# Nanobody variants against a DUF2849 domain-containing protein from Myxococcales

Target sequence: MARSRGTHFVITANRTDDGSAVYMRIDGSWAPRLREAWATASDAVRDAAVARARTQERVVCDPYSFKVVIGPEGPRATNVREQIRGVGPTSPLRRPDPALATRLSA

Starting nanobody, numbered sequentially along the chain: QVQLVESGGGLVQAGGSLRLSCAASGRTSSIRLMAWFRQAPGKEREFVAAVNKFGLTFYADSVKGRFTISRDNAKNTVFLQMNSLKPEDTAVYYCAAEGEGVGVYGSGDLDYWGQGTQVTVSS

Predicted structure:
């Protein structure tokens, strides 16, 4: 019997006021960057979190979950759609210092 | 290295209330979320409620409005207040917890589980 490592999920949505992609933090707030997202391996907790996000229509819309891989810098998307959506056509001012390797930092 | 102990189960009439407790001990600072699951005879174990370390709560649709999960931050204890109990709520209730170990113990199940406490709701 093989015991596989669990798949992790994050909860994403679009901000109601500007449509930008956001990701649920562990405290229930919404982050602009995927690496700040809360990730869970539990299917039940994942589904309950999506249901909770559906009650926040004034803040976010179209919530859903997607699979991520957990790296040393946090959750990373593995499918192309979410990779593209995470960087978006409009982003906050990017710092010119590539040594920090931060995108969309506040 | 986290141990979970449930208490508060018992026999109660339909419409009644019961309060379950789950005390965590050991390396409790690593706990990010605590949850309740239940399993009725002949059925799959199902999610009931969860609360994370920031107090954000989650509920199964079948218990919303009747059950309330809460935590005592000082004592690493989670409670499940069960009101308006129905015979369908009869099950063994399990406490479970998710630790901090990202990717180390990820499985699809939570990392730590208690022994369970029986709740029986009679007509």
């Amino acid at each position: 019997m093989a015991r596989s490592r669990g798949t992790h999920f994050v909860i994403t949505a679009n901000r109601t006021d500007d449509g930008s992609a956001v990701y649920m933090r562990i405290d229930g707030s919404w982050a602009p960057r995927l690496r700040e997202a809360w990730a869970t391996a539990s299917d039940a907790v994942r589904d309950a979190a999506v249901a909770r996000a559906r009650t926040q229509e004034r803040v976010v819309c179209d919530p859903y979950s997607f699979k991520v891989v957990i790296g040393p810098e946090g959750p990373r998307a593995t499918n192309v759609r979410e990779q593209i959506r995470g960087v978006g056509p409009t982003s906050p001012l990017r710092r010119p210092d590539p040594a920090l390797a931060t995108r969309l930092s506040a | 290295q986290v141990q979970l102990v449930e208490s508060g189960g018992g026999l109660v009439q339909a419409g009644g209330s019961l309060r379950l407790s789950c005390a965590a001990s050991g390396r409790t600072s690593s706990i990010r979320l605590m949850a309740w699951f239940r399993q009725a005879p002949g059925k799959e174990r199902e999610f009931v409620a969860a609360v994370n370390k920031f107090g954000l709560t989650f509920y199964a649709d079948s218990v919303k409005g009747r059950f309330t999960i809460s935590r005592d931050n000082a004592k690493n204890t989670v409670f499940l207040q069960m009101n308006s109990l129905k015979p369908e709520d009869t099950a063994v209730y399990y406490c479970a917890a998710e630790g901090e170990g990202v990717g180390v113990y990820g499985s699809g199940d939570l990392d730590y589980w208690g022994q369970g406490t029986q709740v029986t709701v009679s007509s």

All structures and binding outcomes here were computed rather than measured.

## G106S and S107D

In the binder's CDR3, G106 grazed the target's R5, G6 and H8, and S107 grazed R5. With both replaced, predicted affinity was essentially unchanged. S106 brushed the target's G6 and A41, while D107 made no lasting contact. The starting design remained the best design so far.

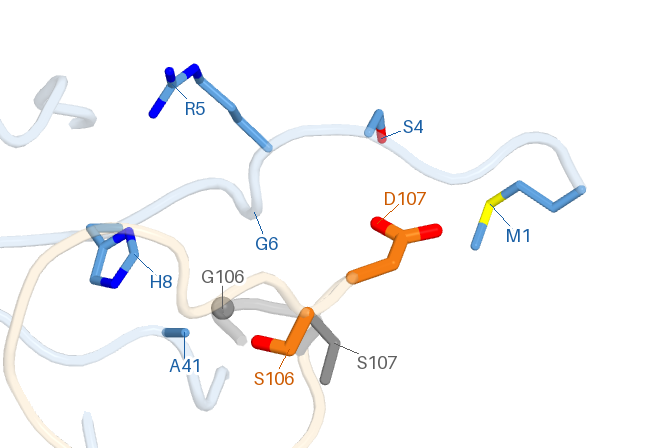
G106S and S107D near the target's R5, G6, H8 and A41, with old side chains in gray, new ones in orange and target residues in blue. Dashes in these pictures mark polar contacts in a single prediction; the text counts only contacts that most of the models share.

## L33F

L33 in CDR1 rested against V45 on the target's helix. Its replacement with phenylalanine was disfavored by the calculation and dropped. The variant could not be placed reliably on the target, perhaps because a rigid ring needed more room than leucine.

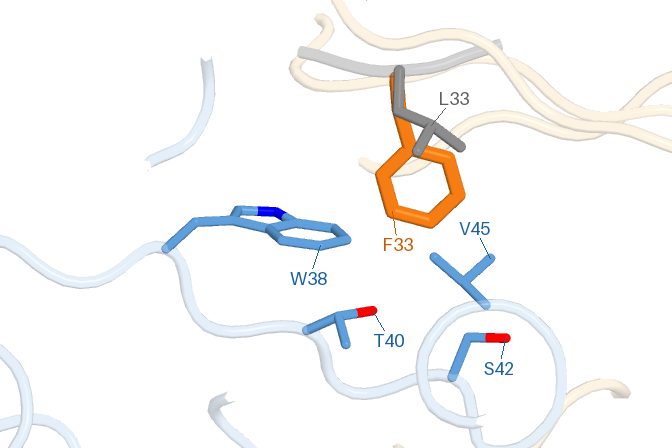
L33F beside the target's W38, T40, S42 and V45.

## N52Y and G103W

N52 in CDR2 formed a hydrogen bond to the backbone of the target's I26, and G103 in CDR3 skimmed the target's R5 and H8. The variant with aromatics at both positions ranked lower and was set aside. Its binding mode was uncertain. A lost hydrogen bond or added bulk could have been responsible, but neither replacement was tested alone.

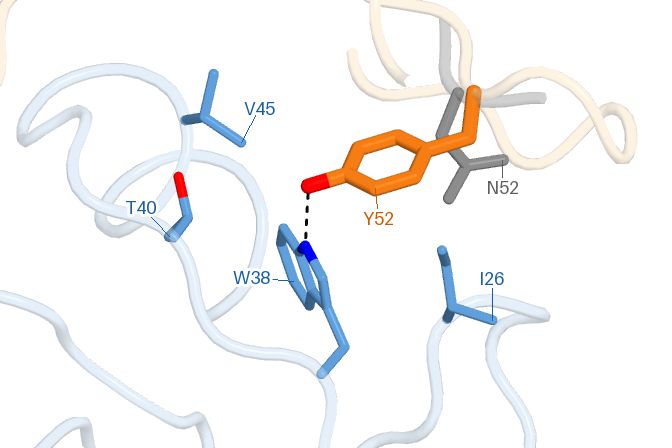
N52Y with the target's I26, W38, T40 and V45.

## R32H and G108S

R32 in CDR1 lay against the target's I26, while G108 in CDR3 lightly touched the target's A41, S42 and D43. The double replacement came out level in the prediction and was not kept. H32 only brushed the target's W38 and A39, and S108 retained the glycine's light contacts, suggesting that R32's packing was dispensable.

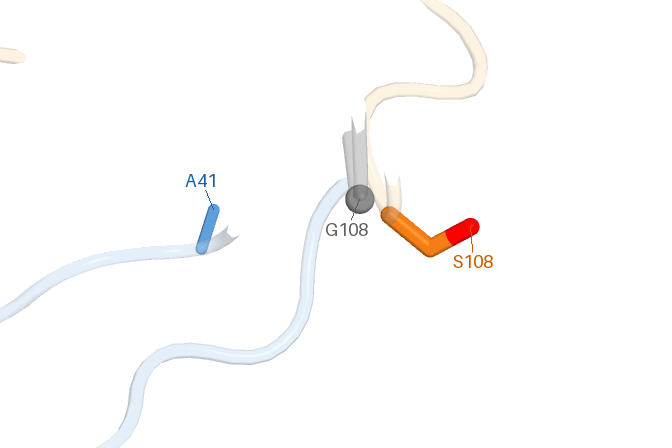
G108S next to the target's A41.

## F58L

F58 in CDR2 sat against the target's W38 and its helix at A48, A49 and R52. With leucine there, predicted affinity was far higher, and this variant became the best design so far.

L58 kept the helix contacts but gave up W38. The binder shifted, and its L56 gained packing against the target's D27 and W38. The smaller, still hydrophobic side chain probably let CDR2 settle more closely onto this surface.

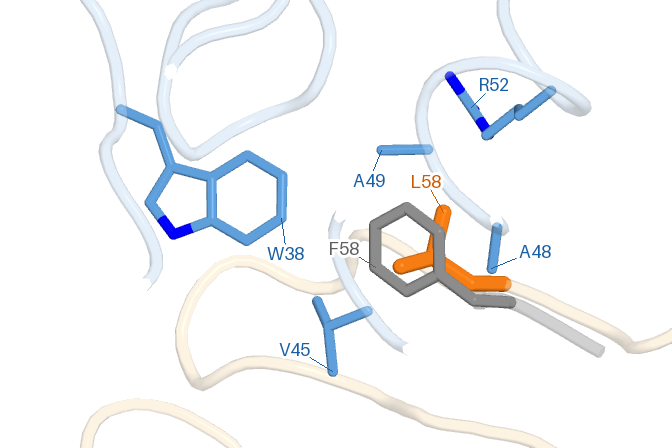
F58L among the target's W38, V45, A48, A49 and R52.

## R32L and D109E

In the F58L design, the binder's R32 only grazed the target's A39, and D109 in CDR3 had no consistent target contact. Replacing both was favored by the calculation, and the pair was carried forward. Neither L32 nor E109 held a contact with the target, so the contacts did not explain the gain, and neither replacement could be credited individually.

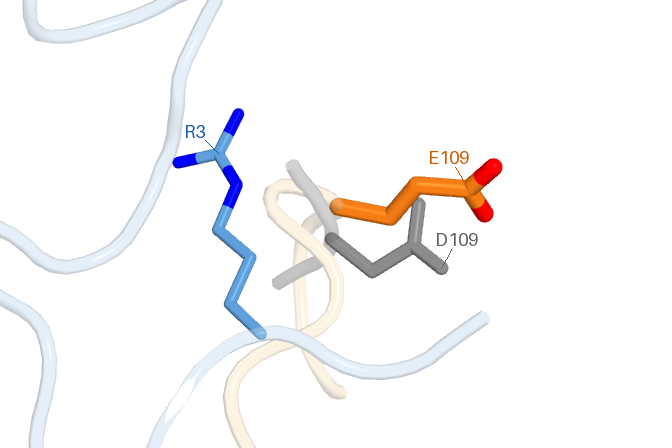
D109E with the target's R3.

## L33Y and E98Q

The binder's L33 now nestled against the target's W38 and V45. E98 in CDR3 lay against the target's T40 and formed hydrogen bonds to it and to the backbone of A41. This variant came out far behind in the prediction and was discarded.

No dependable binding mode emerged. Tyrosine may have crowded position 33, as phenylalanine seemed to, and glutamine removed a charge that can strengthen hydrogen bonds. The two effects could not be separated.

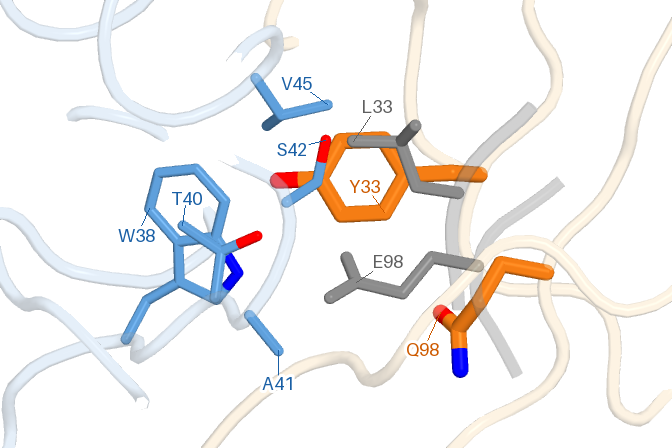
L33Y and E98Q with the target's W38, T40, A41, S42 and V45.

## L33V

Here L33, the binder's contact with the target's W38 and V45, was shortened to valine. The variant ranked about the same, and leucine stayed. V33 reached both residues only lightly, while the binder's N52 gained packing against W38, possibly compensating. The site appeared to accept a smaller aliphatic side chain more readily than a ring.

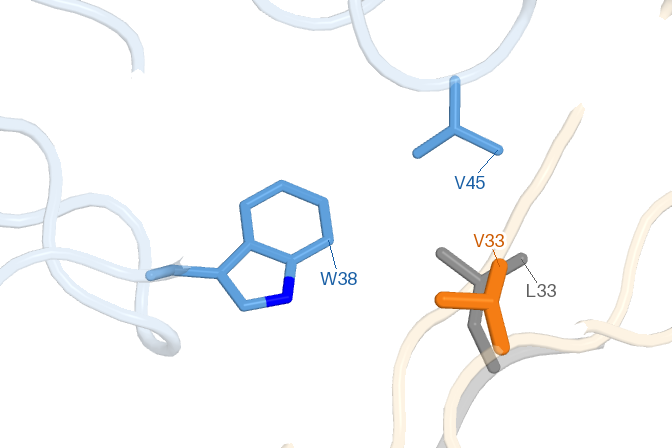
L33V beside the target's W38 and V45.

## F54G

F54 in CDR2 leaned on the target's I26. Removing its side chain gave a higher predicted affinity, and F54G joined the best design so far.

G54 merely skimmed the target's I26 and D27, and the binder's L56 lost its packing against the target's G28. These reduced contacts did not account for the gain. Glycine may have let the loop turn more comfortably.

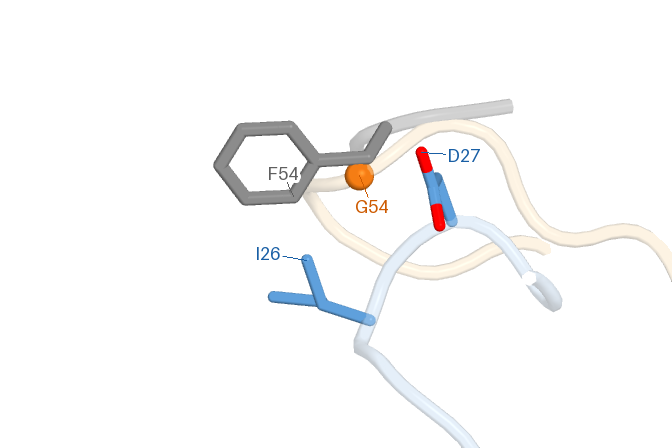
F54G near the target's I26 and D27.

## L56E

L56 in CDR2 was seated against the target's D27, W38 and R52. Glutamate in its place was strongly disfavored by the calculation, so leucine was retained. The variant had no reliable predicted placement. Although glutamate could in principle pair with R52, it probably sacrificed hydrophobic packing on W38 and brought a negative charge too near D27.

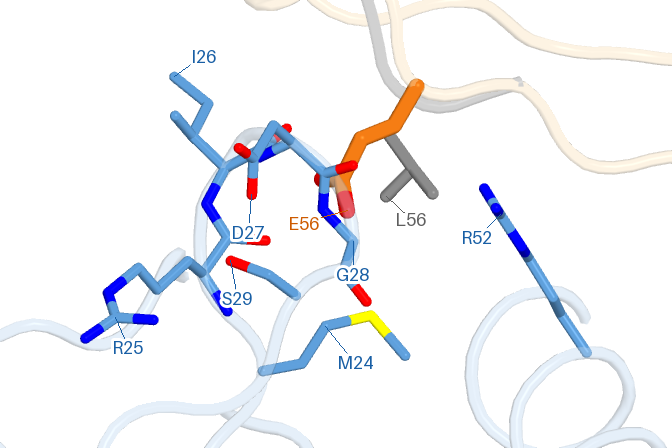
L56E, with the variant overlaid on the earlier design's pose, near the target's I26, D27, G28 and R52.

## L110E

L110 in CDR3 rested on the target's S42. The glutamate variant ranked lower and was not adopted. E110 did form a hydrogen bond to S42, but this may not have repaid the loss of leucine's packing and the cost of drawing a charge out of water.

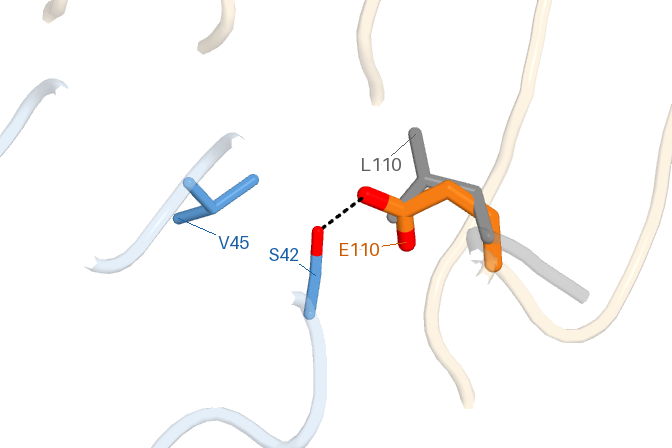
L110E beside the target's S42 and V45.

## E98R and Y105R

The binder's E98 held the target's T40 and A41 backbone through hydrogen bonds, and Y105 in CDR3 lay against the target's R5. With arginine at both positions, predicted affinity was far lower, and the pair was dropped.

The prediction left the binder's position uncertain. R98 would replace a hydrogen-bond acceptor with a donor, and R105 would put a positive charge beside R5. Either could have contributed.

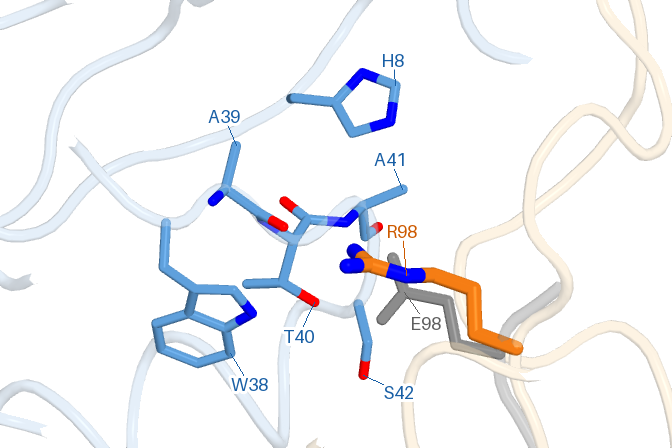
E98R, with the variant overlaid on the earlier design's pose, near the target's W38, A39, T40 and A41.

## V104R

V104 in CDR3 also lay against the target's R5. The calculation had no real preference between valine and arginine, and valine remained. R104 made no persistent target contact, suggesting that this packing contributed little.

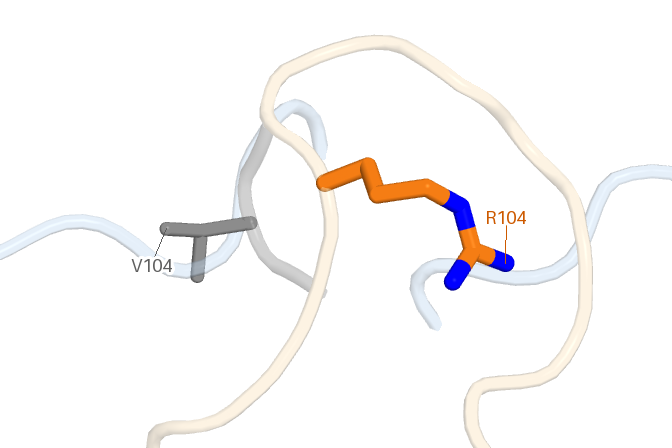
V104R, with the old binder overlaid on the new pose and no target residue close enough to be drawn.

## G106R

The binder's G106 had no regular contact with the target at this stage. Arginine there came out even in the prediction and was not carried forward. R106 reached the target's G6, but touching this probably flexible N-terminal segment seemed to add little.

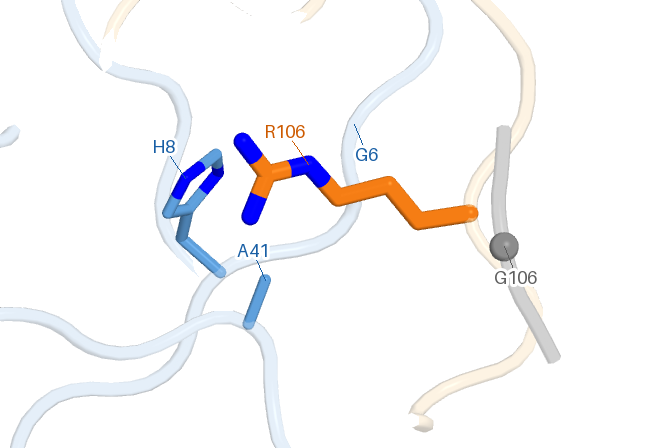
G106R near the target's G6, H8 and A41.

## E98D

This replacement kept the charge of the binder's E98 but shortened the side chain that bonded to the target's T40 and A41 backbone. The variant came out behind in the prediction, and glutamate stayed.

D98 lost steady contact with the target, and new packing of the binder's L56 on the target's M24 did not make up the difference. Charge alone appeared insufficient, with glutamate's reach probably needed for the hydrogen bonds.

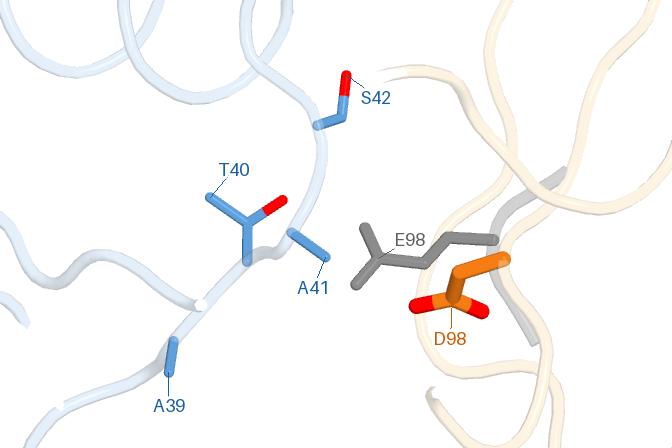
E98D facing the target's A39, T40, A41 and S42.

## S107L

S107 in CDR3 lightly touched the target's D43. Leucine left predicted affinity about where it was, and serine was kept. L107 only grazed the target's G6, apparently finding no hydrophobic pocket to fill.

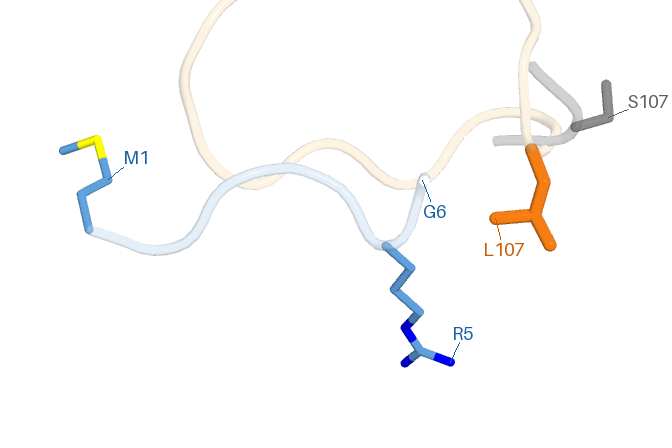
S107L with the target's M1, R5 and G6.

## Final design

The best design overall carried R32L, F54G, F58L and D109E. It ranked far higher than the starting nanobody, and its interface was predicted with confidence.

Final sequence: QVQLVESGGGLVQAGGSLRLSCAASGRTSSILLMAWFRQAPGKEREFVAAVNKGGLTLYADSVKGRFTISRDNAKNTVFLQMNSLKPEDTAVYYCAAEGEGVGVYGSGELDYWGQGTQVTVSS

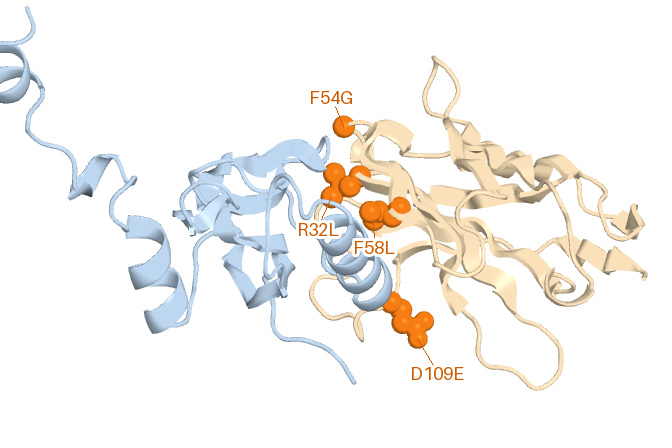
The whole final complex, with the target in pale blue, the binder in pale orange and side chains that differ from the start as orange spheres.

## What the target wants from a binder

The predictions favored a hydrophobic binder surface of modest bulk against the target's helix and W38. Leucine suited binder position 58, against A48, A49 and R52, and position 56, against D27, W38 and R52. Position 33, facing V45, accepted leucine or valine, and glycine was preferred to phenylalanine at 54. The framework residues F37 and F47, never varied, covered the target's A44, with F47 also reaching A48.

The main polar anchor was the binder's E98, whose full length appeared necessary to bond to the target's T40 and A41 backbone. Further hydrogen bonds joined the binder's N52 to the target's I26 backbone, its T57 backbone to R52, and its G108 backbone to D43. In CDR3, L110 rested on the target's S42, and V104 and Y105 on R5.

The predictions argued against aromatics at binder position 33, glutamate at 56 or 110, and a shorter acid at 98. Variants that altered N52 or Y105 were also disfavored, though only in combination with other replacements. Changes at 104 and 106 to 108 made little predicted difference.